Editing an antibody against a YdeI/OmpD-associated family protein

The target is a YdeI/OmpD-associated family protein from Bacteroidota: MKKSFIGEVTLHNSNLWGGHIKVPYEIAQFYSQKKVKRFICLLQKEIKINCAILSDGKGPFILINKEINKKLKKNIDETVLVELSPDDSKYGMEMPIEFEQCLMEDEAAYKFFENLSPGKQRNLIHLVLKIKNSDIRIRRSLSIIEHLNREQGELDFVKLNEVIKEFNQRFKIN

The starting antibody Fv, numbered sequentially along its heavy (H:) and light (L:) chains: VH: EVQLVQSGAEVKKPGSSVKVSCKASGYTLINDFIHWVRQAPGQSLEWIGYIQALFRLTDYNQKFKNRATLTVDNPTNTAYMELSSLRSEDTAFYYCVNFKDSYDYWGQGTLVTVSS VL: DIQLTQSPSTLSASVGDRVTITCRASESISSNIKSEVTWFQQKPGKAPKLLMYANDKLGSGVPSRFSGSGSGTEFTLTISSLQPDDFATYYCQQETVSGYSFGQGTKVEVK

In silico complex, binder last:
Amino acid sequence: MKKSFIGEVTLHNSNLWGGHIKVPYEIAQFYSQKKVKRFICLLQKEIKINCAILSDGKGPFILINKEINKKLKKNIDETVLVELSPDDSKYGMEMPIEFEQCLMEDEAAYKFFENLSPGKQRNLIHLVLKIKNSDIRIRRSLSIIEHLNREQGELDFVKLNEVIKEFNQRFKIN
Amino acid sequence: EVQLVQSGAEVKKPGSSVKVSCKASGYTLINDFIHWVRQAPGQSLEWIGYIQALFRLTDYNQKFKNRATLTVDNPTNTAYMELSSLRSEDTAFYYCVNFKDSYDYWGQGTLVTVSS
Amino acid sequence: DIQLTQSPSTLSASVGDRVTITCRASESISSNIKSEVTWFQQKPGKAPKLLMYANDKLGSGVPSRFSGSGSGTEFTLTISSLQPDDFATYYCQQETVSGYSFGQGTKVEVK
């Protein structure tokens, strides 16, 4: 269900907001009829963002922040290539392969993780995603799994942080 | 015993910013999600976002993602919500909320009025 | 985002009446979202108060005349015998992968 279009960029005052990109009405209606509300948005085939189609009475649009505006290097009323696809990710964000693989190796922990609320799931995913090094991602993933197993699926961020510190000491990675 | 106490009402002009504080007493925020919810007069509730206090991870309603900033100061046990580029439709009561399973704690609400 | 639609929007009732409020989720919650709603009660000039969680579990200190049920996309809140303290506005709420959604509210008022 991928759709592409050429969008007009409207920039806000530099000190207030980023800007927005107008979405053609037919594309917004297509996704509304299919009840798709969240998207992966690829701008100029280079810049990937997560977004929603919003409406303010002047028609449908996508918000972009100041950092994305800088990356686009576009003036007011210039156009960008926009590619939308449904964001049907299981957790509403990218799941790092290191974390998913660690979970698949521990059936009990995976059930505990799946029973967490969406916000708790996203917080744990974020704790892995913010790490760039794959081996360190694996250590963090194992810390999360250990915490879930110790606490029988109850997420306690203070206790989780202690397990993270414990694993960092025991399994140092240079 | 457990309380969330918010800063007082604010009157703001369009285009300005507001920062609402939420001080917890009777317990420590560090282990919790602190949510912010607003309600325009006579309207339904609208979720703005949350911050997890220990790791300072945030999640925002997409409507507010470019205008809202959630922070926490753990030494003072205080959460903050800043909303920038205010418009008249931002006039609302703003609540900080700690959602627990069997109970919740709501701040008393902070009225933010945006008018010319 | 999930849209939650409550019915009725306004309900006139007398003390002792059985009151039922429905909450319907707009379609197709992702496979990872539990089909669970939370109910809140709000009186004028006050913050909302938790009433029910996980569809059918009473919040702390909530009288047993309140009950909840439902699954999938349709959920109900029932007050078995309305009391004077129960005239208020009721909101359903659901957490999804995109955050929190609230219903538009159901006002229960004196007939």

All structures and binding effects here are computed predictions, not laboratory measurements.

The first design puts proline in place of L:Val97, a CDR-L3 residue that rests against the target's Tyr91 and Gly92 and hydrogen-bonds through its backbone to Arg122. Is this variant predicted to bind worse than the starting antibody? Yes, it is worse, and the edit is dropped. Proline keeps Tyr91 and the hydrogen bond but loses Gly92, and the antibody sits differently. The rigid ring may fit poorly with the neighbouring residues as they stand.

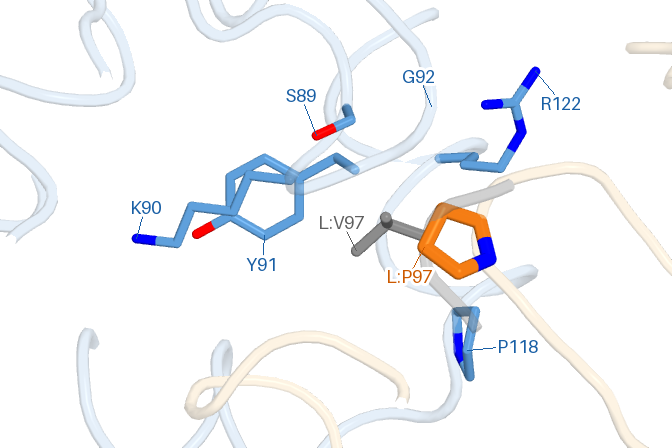
Proline in place of L:Val97 near target Tyr91, Gly92 and Arg122, with the old side chain gray, the new one orange and the target blue. These views use one predicted model apiece and draw its polar contacts as dashes; the text goes by what most predictions agree on, which may be fewer bonds.

The next design combines tyrosine in place of H:Asp59, serine in place of H:Asp104, arginine in place of L:Asn32 and proline in place of L:Val97. H:Asp59 in CDR-H2 forms a salt bridge with target Arg122, H:Asp104 in CDR-H3 makes no lasting contact, and L:Asn32 in CDR-L1 touches target Lys90 and hydrogen-bonds to its backbone. If only variants that improve predicted binding are affordable, does this one qualify? It qualifies; binding goes up, and with all four edits it becomes the current lead.

H:Tyr59 lies against target Met93 and Arg122 and hydrogen-bonds to the Gly92 backbone. L:Arg32 forms a salt bridge with target Glu114, though it sits near the like charge of Lys90. L:Pro97 now also touches Lys90, while H:Ser104 stays clear of the target. This comparison cannot credit any single edit.

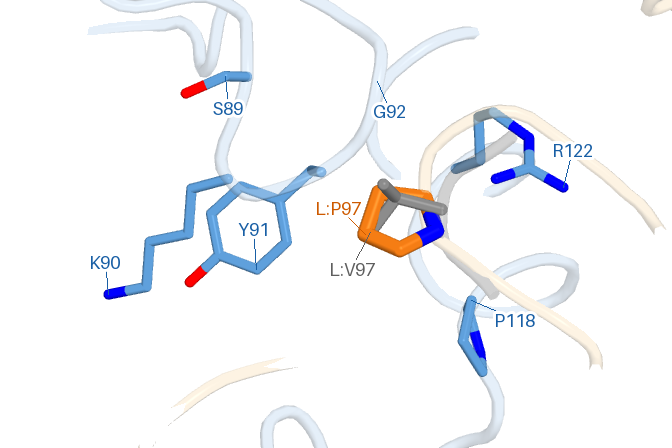
Proline in place of L:Val97 in the combined design, near target Lys90, Tyr91 and Arg122.

Is there any predicted binding penalty from aspartate in place of H:Tyr59, the residue spanning target Gly92, Met93 and Arg122? Yes, a penalty, so tyrosine stays. The salt bridge with Arg122 returns, but the Gly92 and Met93 contacts go. This reversal isolates tyrosine's contribution, and suggests that a broad ring reaching the target's loop is worth more here than a charge pair.

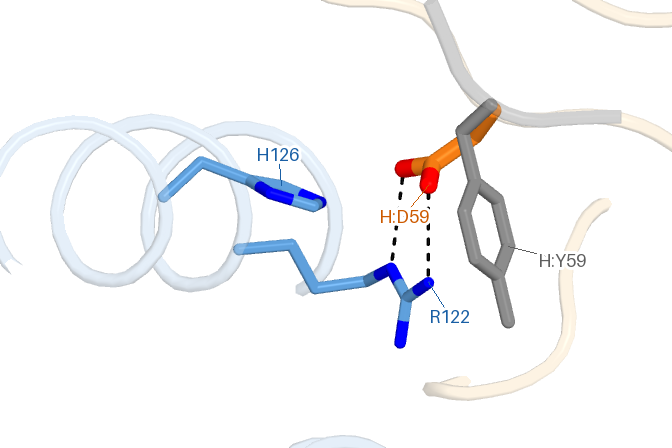
Aspartate in place of H:Tyr59, with the earlier binder overlaid on the new pose, near target Arg122 and His126.

H:Phe55 in CDR-H2 nestles among target Leu127, Phe157, Asn161 and Ile164. Does valine in its place disrupt the modelled association? Yes, severely, and phenylalanine is retained. Valine still reaches Leu127 and Phe157 but falls short of Asn161 and Ile164. Both side chains are hydrophobic, so this patch probably needs the ring's size as well.

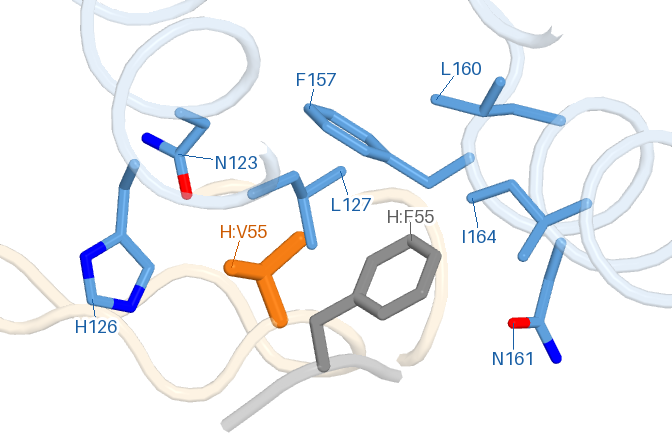
Valine in place of H:Phe55, near target Leu127, Phe157, Asn161 and Ile164.

Which way does predicted affinity move with serine in place of H:Tyr50, a CDR-H2 residue that hydrogen-bonds to target Arg122? It stays about level, and the current lead stands. Serine makes no lasting contact, while H:Tyr59 trades its Gly92 hydrogen bond for one to target Asn123. That rearrangement may compensate, or the lost bond may be worth little.

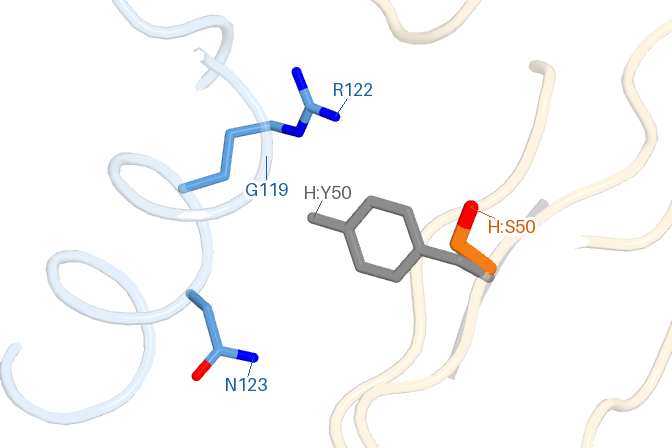
Serine in place of H:Tyr50, near target Gly119, Arg122 and Asn123.

Another design has asparagine in place of H:Phe33, serine in place of H:Ala53, isoleucine in place of L:Val37 and tyrosine in place of L:Gly99. H:Phe33 in CDR-H1 lies against target Gly119, Lys120, Asn123 and Phe157, and L:Gly99 in CDR-L3 grazes Arg122; the other two have no lasting contact. Is this variant predicted to bind worse than the current lead? Yes, it is worse, and the set is discarded. H:Asn33 exchanges the ring's packing for a hydrogen bond to target Asn123, and the other new residues do not engage the target. The loss cannot be assigned from this design alone.

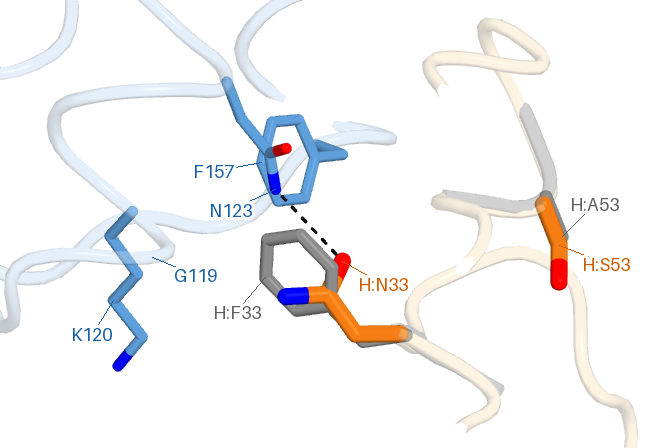
Asparagine in place of H:Phe33 and serine in place of H:Ala53, near target Gly119, Lys120, Asn123 and Phe157.

Now take only tyrosine in place of L:Gly99, the glycine that brushes target Arg122. Does it earn a place on a budget reserved for predicted gains? It doesn't; binding goes down, and glycine stays. Tyrosine finds no partner on the target, so the contacts explain little. The loop may need glycine's flexibility or small size, and this edit may account for some of the preceding loss.

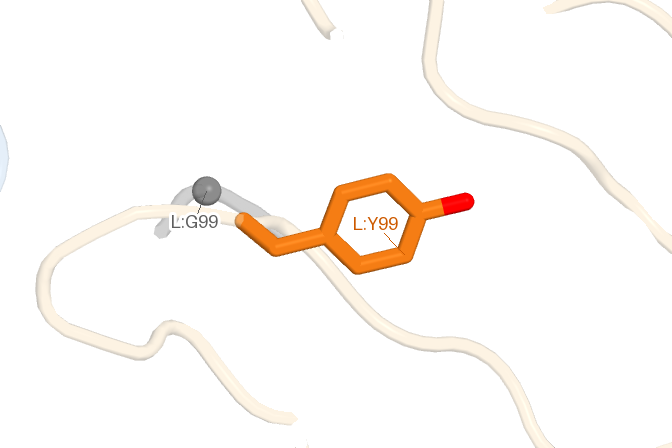
Tyrosine in place of L:Gly99, with the earlier binder overlaid on the new pose and no target residue close enough to draw.

L:Glu95 in CDR-L3 rests against target Pro118 and hydrogen-bonds to the Gly119 backbone. Any predicted penalty from glutamine in its place? Yes, a heavy one, and glutamate is kept. The variant cannot be placed reliably on the target, so its contacts are unknown. Glutamine is nearly the same shape but neutral, which suggests that the negative charge matters beside the target's backbone and nearby Arg122.

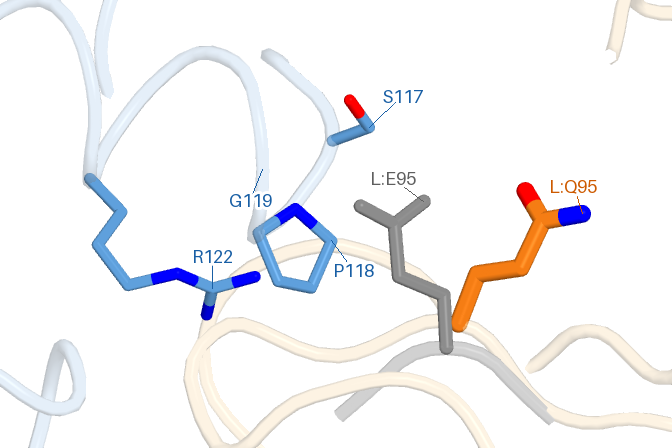
Glutamine in place of L:Glu95, overlaid on the earlier design's pose, near target Pro118, Gly119 and Arg122.

Consider asparagine in place of H:Phe33 by itself, removing the ring that covers target Gly119, Lys120, Asn123 and Phe157. Does it disrupt the modelled association? No, association is promoted, and this design becomes the current lead. H:Asn33 hydrogen-bonds to target Asn123, while H:Leu54 gains contact with Phe157 and H:Leu57 with Asn123. A small amide probably suits this partly polar spot and lets its neighbours settle closer. The earlier combination evidently masked a useful edit.

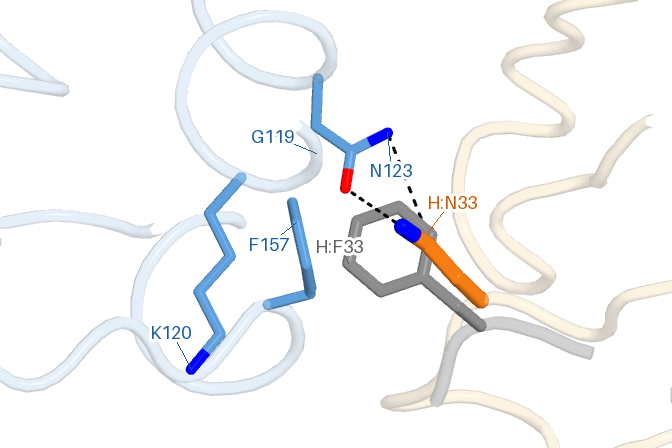
Asparagine in place of H:Phe33, near target Gly119, Lys120, Asn123 and Phe157.

H:Leu57 in CDR-H2 leans on target Asn123, His126 and Leu127, along one helix. Where does predicted affinity go with glutamine in its place? Sharply downward, so leucine remains. Glutamine still touches His126 and Leu127, and adds hydrogen bonds to His126 and the Asn123 backbone. These probably fail to repay the cost of stripping water from an amide and losing a hydrophobic partner for Leu127.

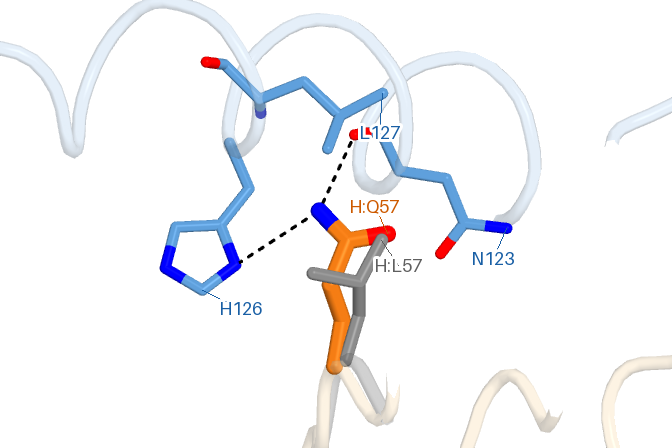
Glutamine in place of H:Leu57, with the earlier binder overlaid on the new pose, near target Asn123, His126 and Leu127.

Next door, H:Thr58 only skims target His126. With valine in its place, is predicted binding worse than in the current lead? No, it is roughly equivalent, and the edit is not adopted. H:Val58 hydrogen-bonds to His126 through its backbone. Exchanging a hydroxyl for a methyl group preserves shape and charge, and seems to matter little at this edge.

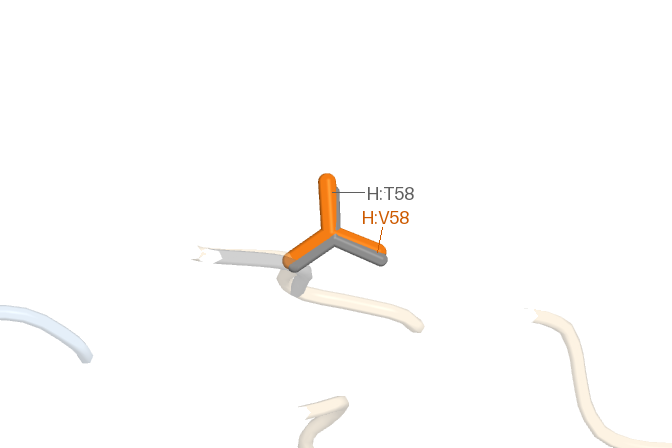
Valine in place of H:Thr58, with no target residue close enough to draw.

A further design carries asparagine in place of H:Gln52, aspartate in place of H:Tyr59, asparagine in place of L:Arg32 and leucine in place of L:Pro97. On the target, H:Gln52 in CDR-H2 touches Asn123 and Phe157, and H:Tyr59 spans Gly92, Met93 and Arg122. L:Arg32 engages Lys90, Tyr91, Glu114 and Gln121, while L:Pro97 meets Tyr91 and Arg122. Does this set qualify if only predicted improvements are funded? It doesn't; binding falls steeply, and none of it is kept.

L:Leu97 spreads onto target Met93, Pro118 and Gln121, and H:Asp59 regains its salt bridge, but both new asparagines hardly reach the target. The antibody repositions, and H:Asn31 loses its hydrogen bonds to target Asp156 and Phe157. Aspartate at H:59 was unfavourable alone, though the blame here cannot be apportioned.

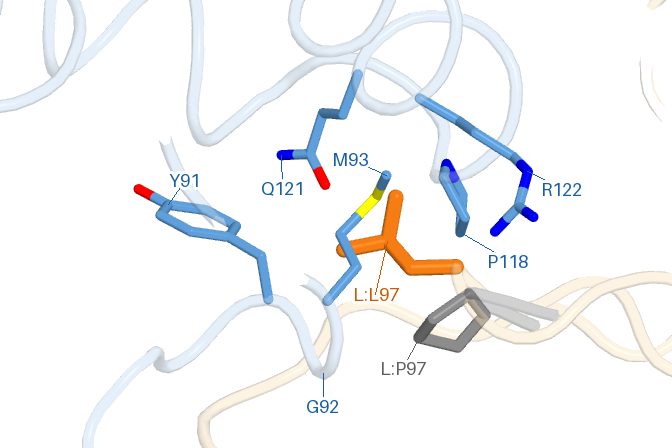
Leucine in place of L:Pro97, with the earlier binder overlaid on the new pose, near target Tyr91, Met93, Pro118, Gln121 and Arg122.

L:Arg32 forms a salt bridge with target Glu114, hydrogen-bonds to Gln121 and the Lys90 backbone, and lies against Lys90 and Tyr91. Any predicted penalty from isoleucine in its place? Yes, a penalty, and arginine stays. Isoleucine loses steady contact with the target. Arginine's reach and polar tip apparently outweigh any repulsion from Lys90.

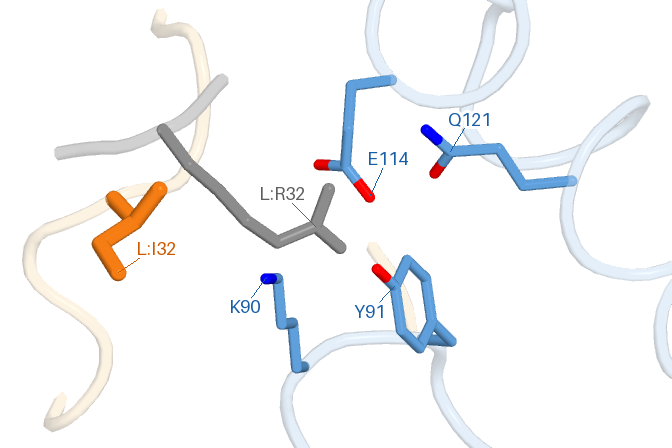
Isoleucine in place of L:Arg32, near target Lys90, Tyr91, Glu114 and Gln121.

Does aspartate in place of H:Thr58, which lightly touches target His126, disrupt the modelled association? No, association is promoted, and the edit joins the current lead. H:Asp58 hydrogen-bonds to His126 through its backbone, and the H:Phe55 backbone gains a hydrogen bond to target Lys130. Valine made the same His126 bond without benefit, so that bond alone is an unlikely explanation. Negative charge may suit a helix bearing Arg122 and Lys130, although no salt bridge from this aspartate appears.

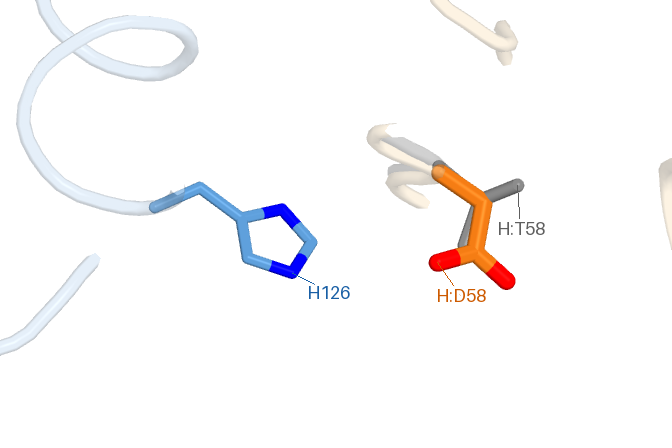
Aspartate in place of H:Thr58, near target His126.

This last design is the best overall, with a confidently modelled interface and far better predicted binding than the start. It carries H:Asn33, H:Asp58, H:Tyr59, H:Ser104, L:Arg32 and L:Pro97.

Its sequence is: VH: EVQLVQSGAEVKKPGSSVKVSCKASGYTLINDNIHWVRQAPGQSLEWIGYIQALFRLDYYNQKFKNRATLTVDNPTNTAYMELSSLRSEDTAFYYCVNFKDSYSYWGQGTLVTVSS VL: DIQLTQSPSTLSASVGDRVTITCRASESISSRIKSEVTWFQQKPGKAPKLLMYANDKLGSGVPSRFSGSGSGTEFTLTISSLQPDDFATYYCQQETPSGYSFGQGTKVEVK

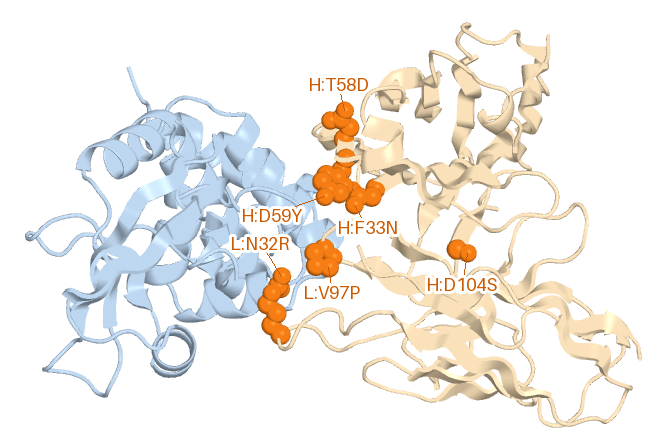
The final complex, with the target pale blue, the binder pale orange and the side chains that differ from the start as orange spheres.

Against this target, the predictions favor hydrophobic side chains around its Leu127: a large ring at H:55 that also reaches Phe157, Asn161 and Ile164, and leucine at H:57. They favor a small amide at H:33 facing target Asn123, and tyrosine at H:59 spanning Gly92, Met93 and Arg122. Charge appears useful at three binder positions: arginine at L:32 for target Glu114, aspartate at H:58 near His126, and glutamate at L:95, which in the final model meets the Gly119 backbone and forms a salt bridge with Arg122. H:Tyr50 appears replaceable, and neither H:Ser104 nor L:Pro97 shows a benefit of its own.

The largest predicted losses from single edits warn against shrinking H:Phe55, making H:Leu57 polar or neutralising L:Glu95. The predictions also disfavor tyrosine at L:99, isoleucine at L:32 and aspartate at H:59.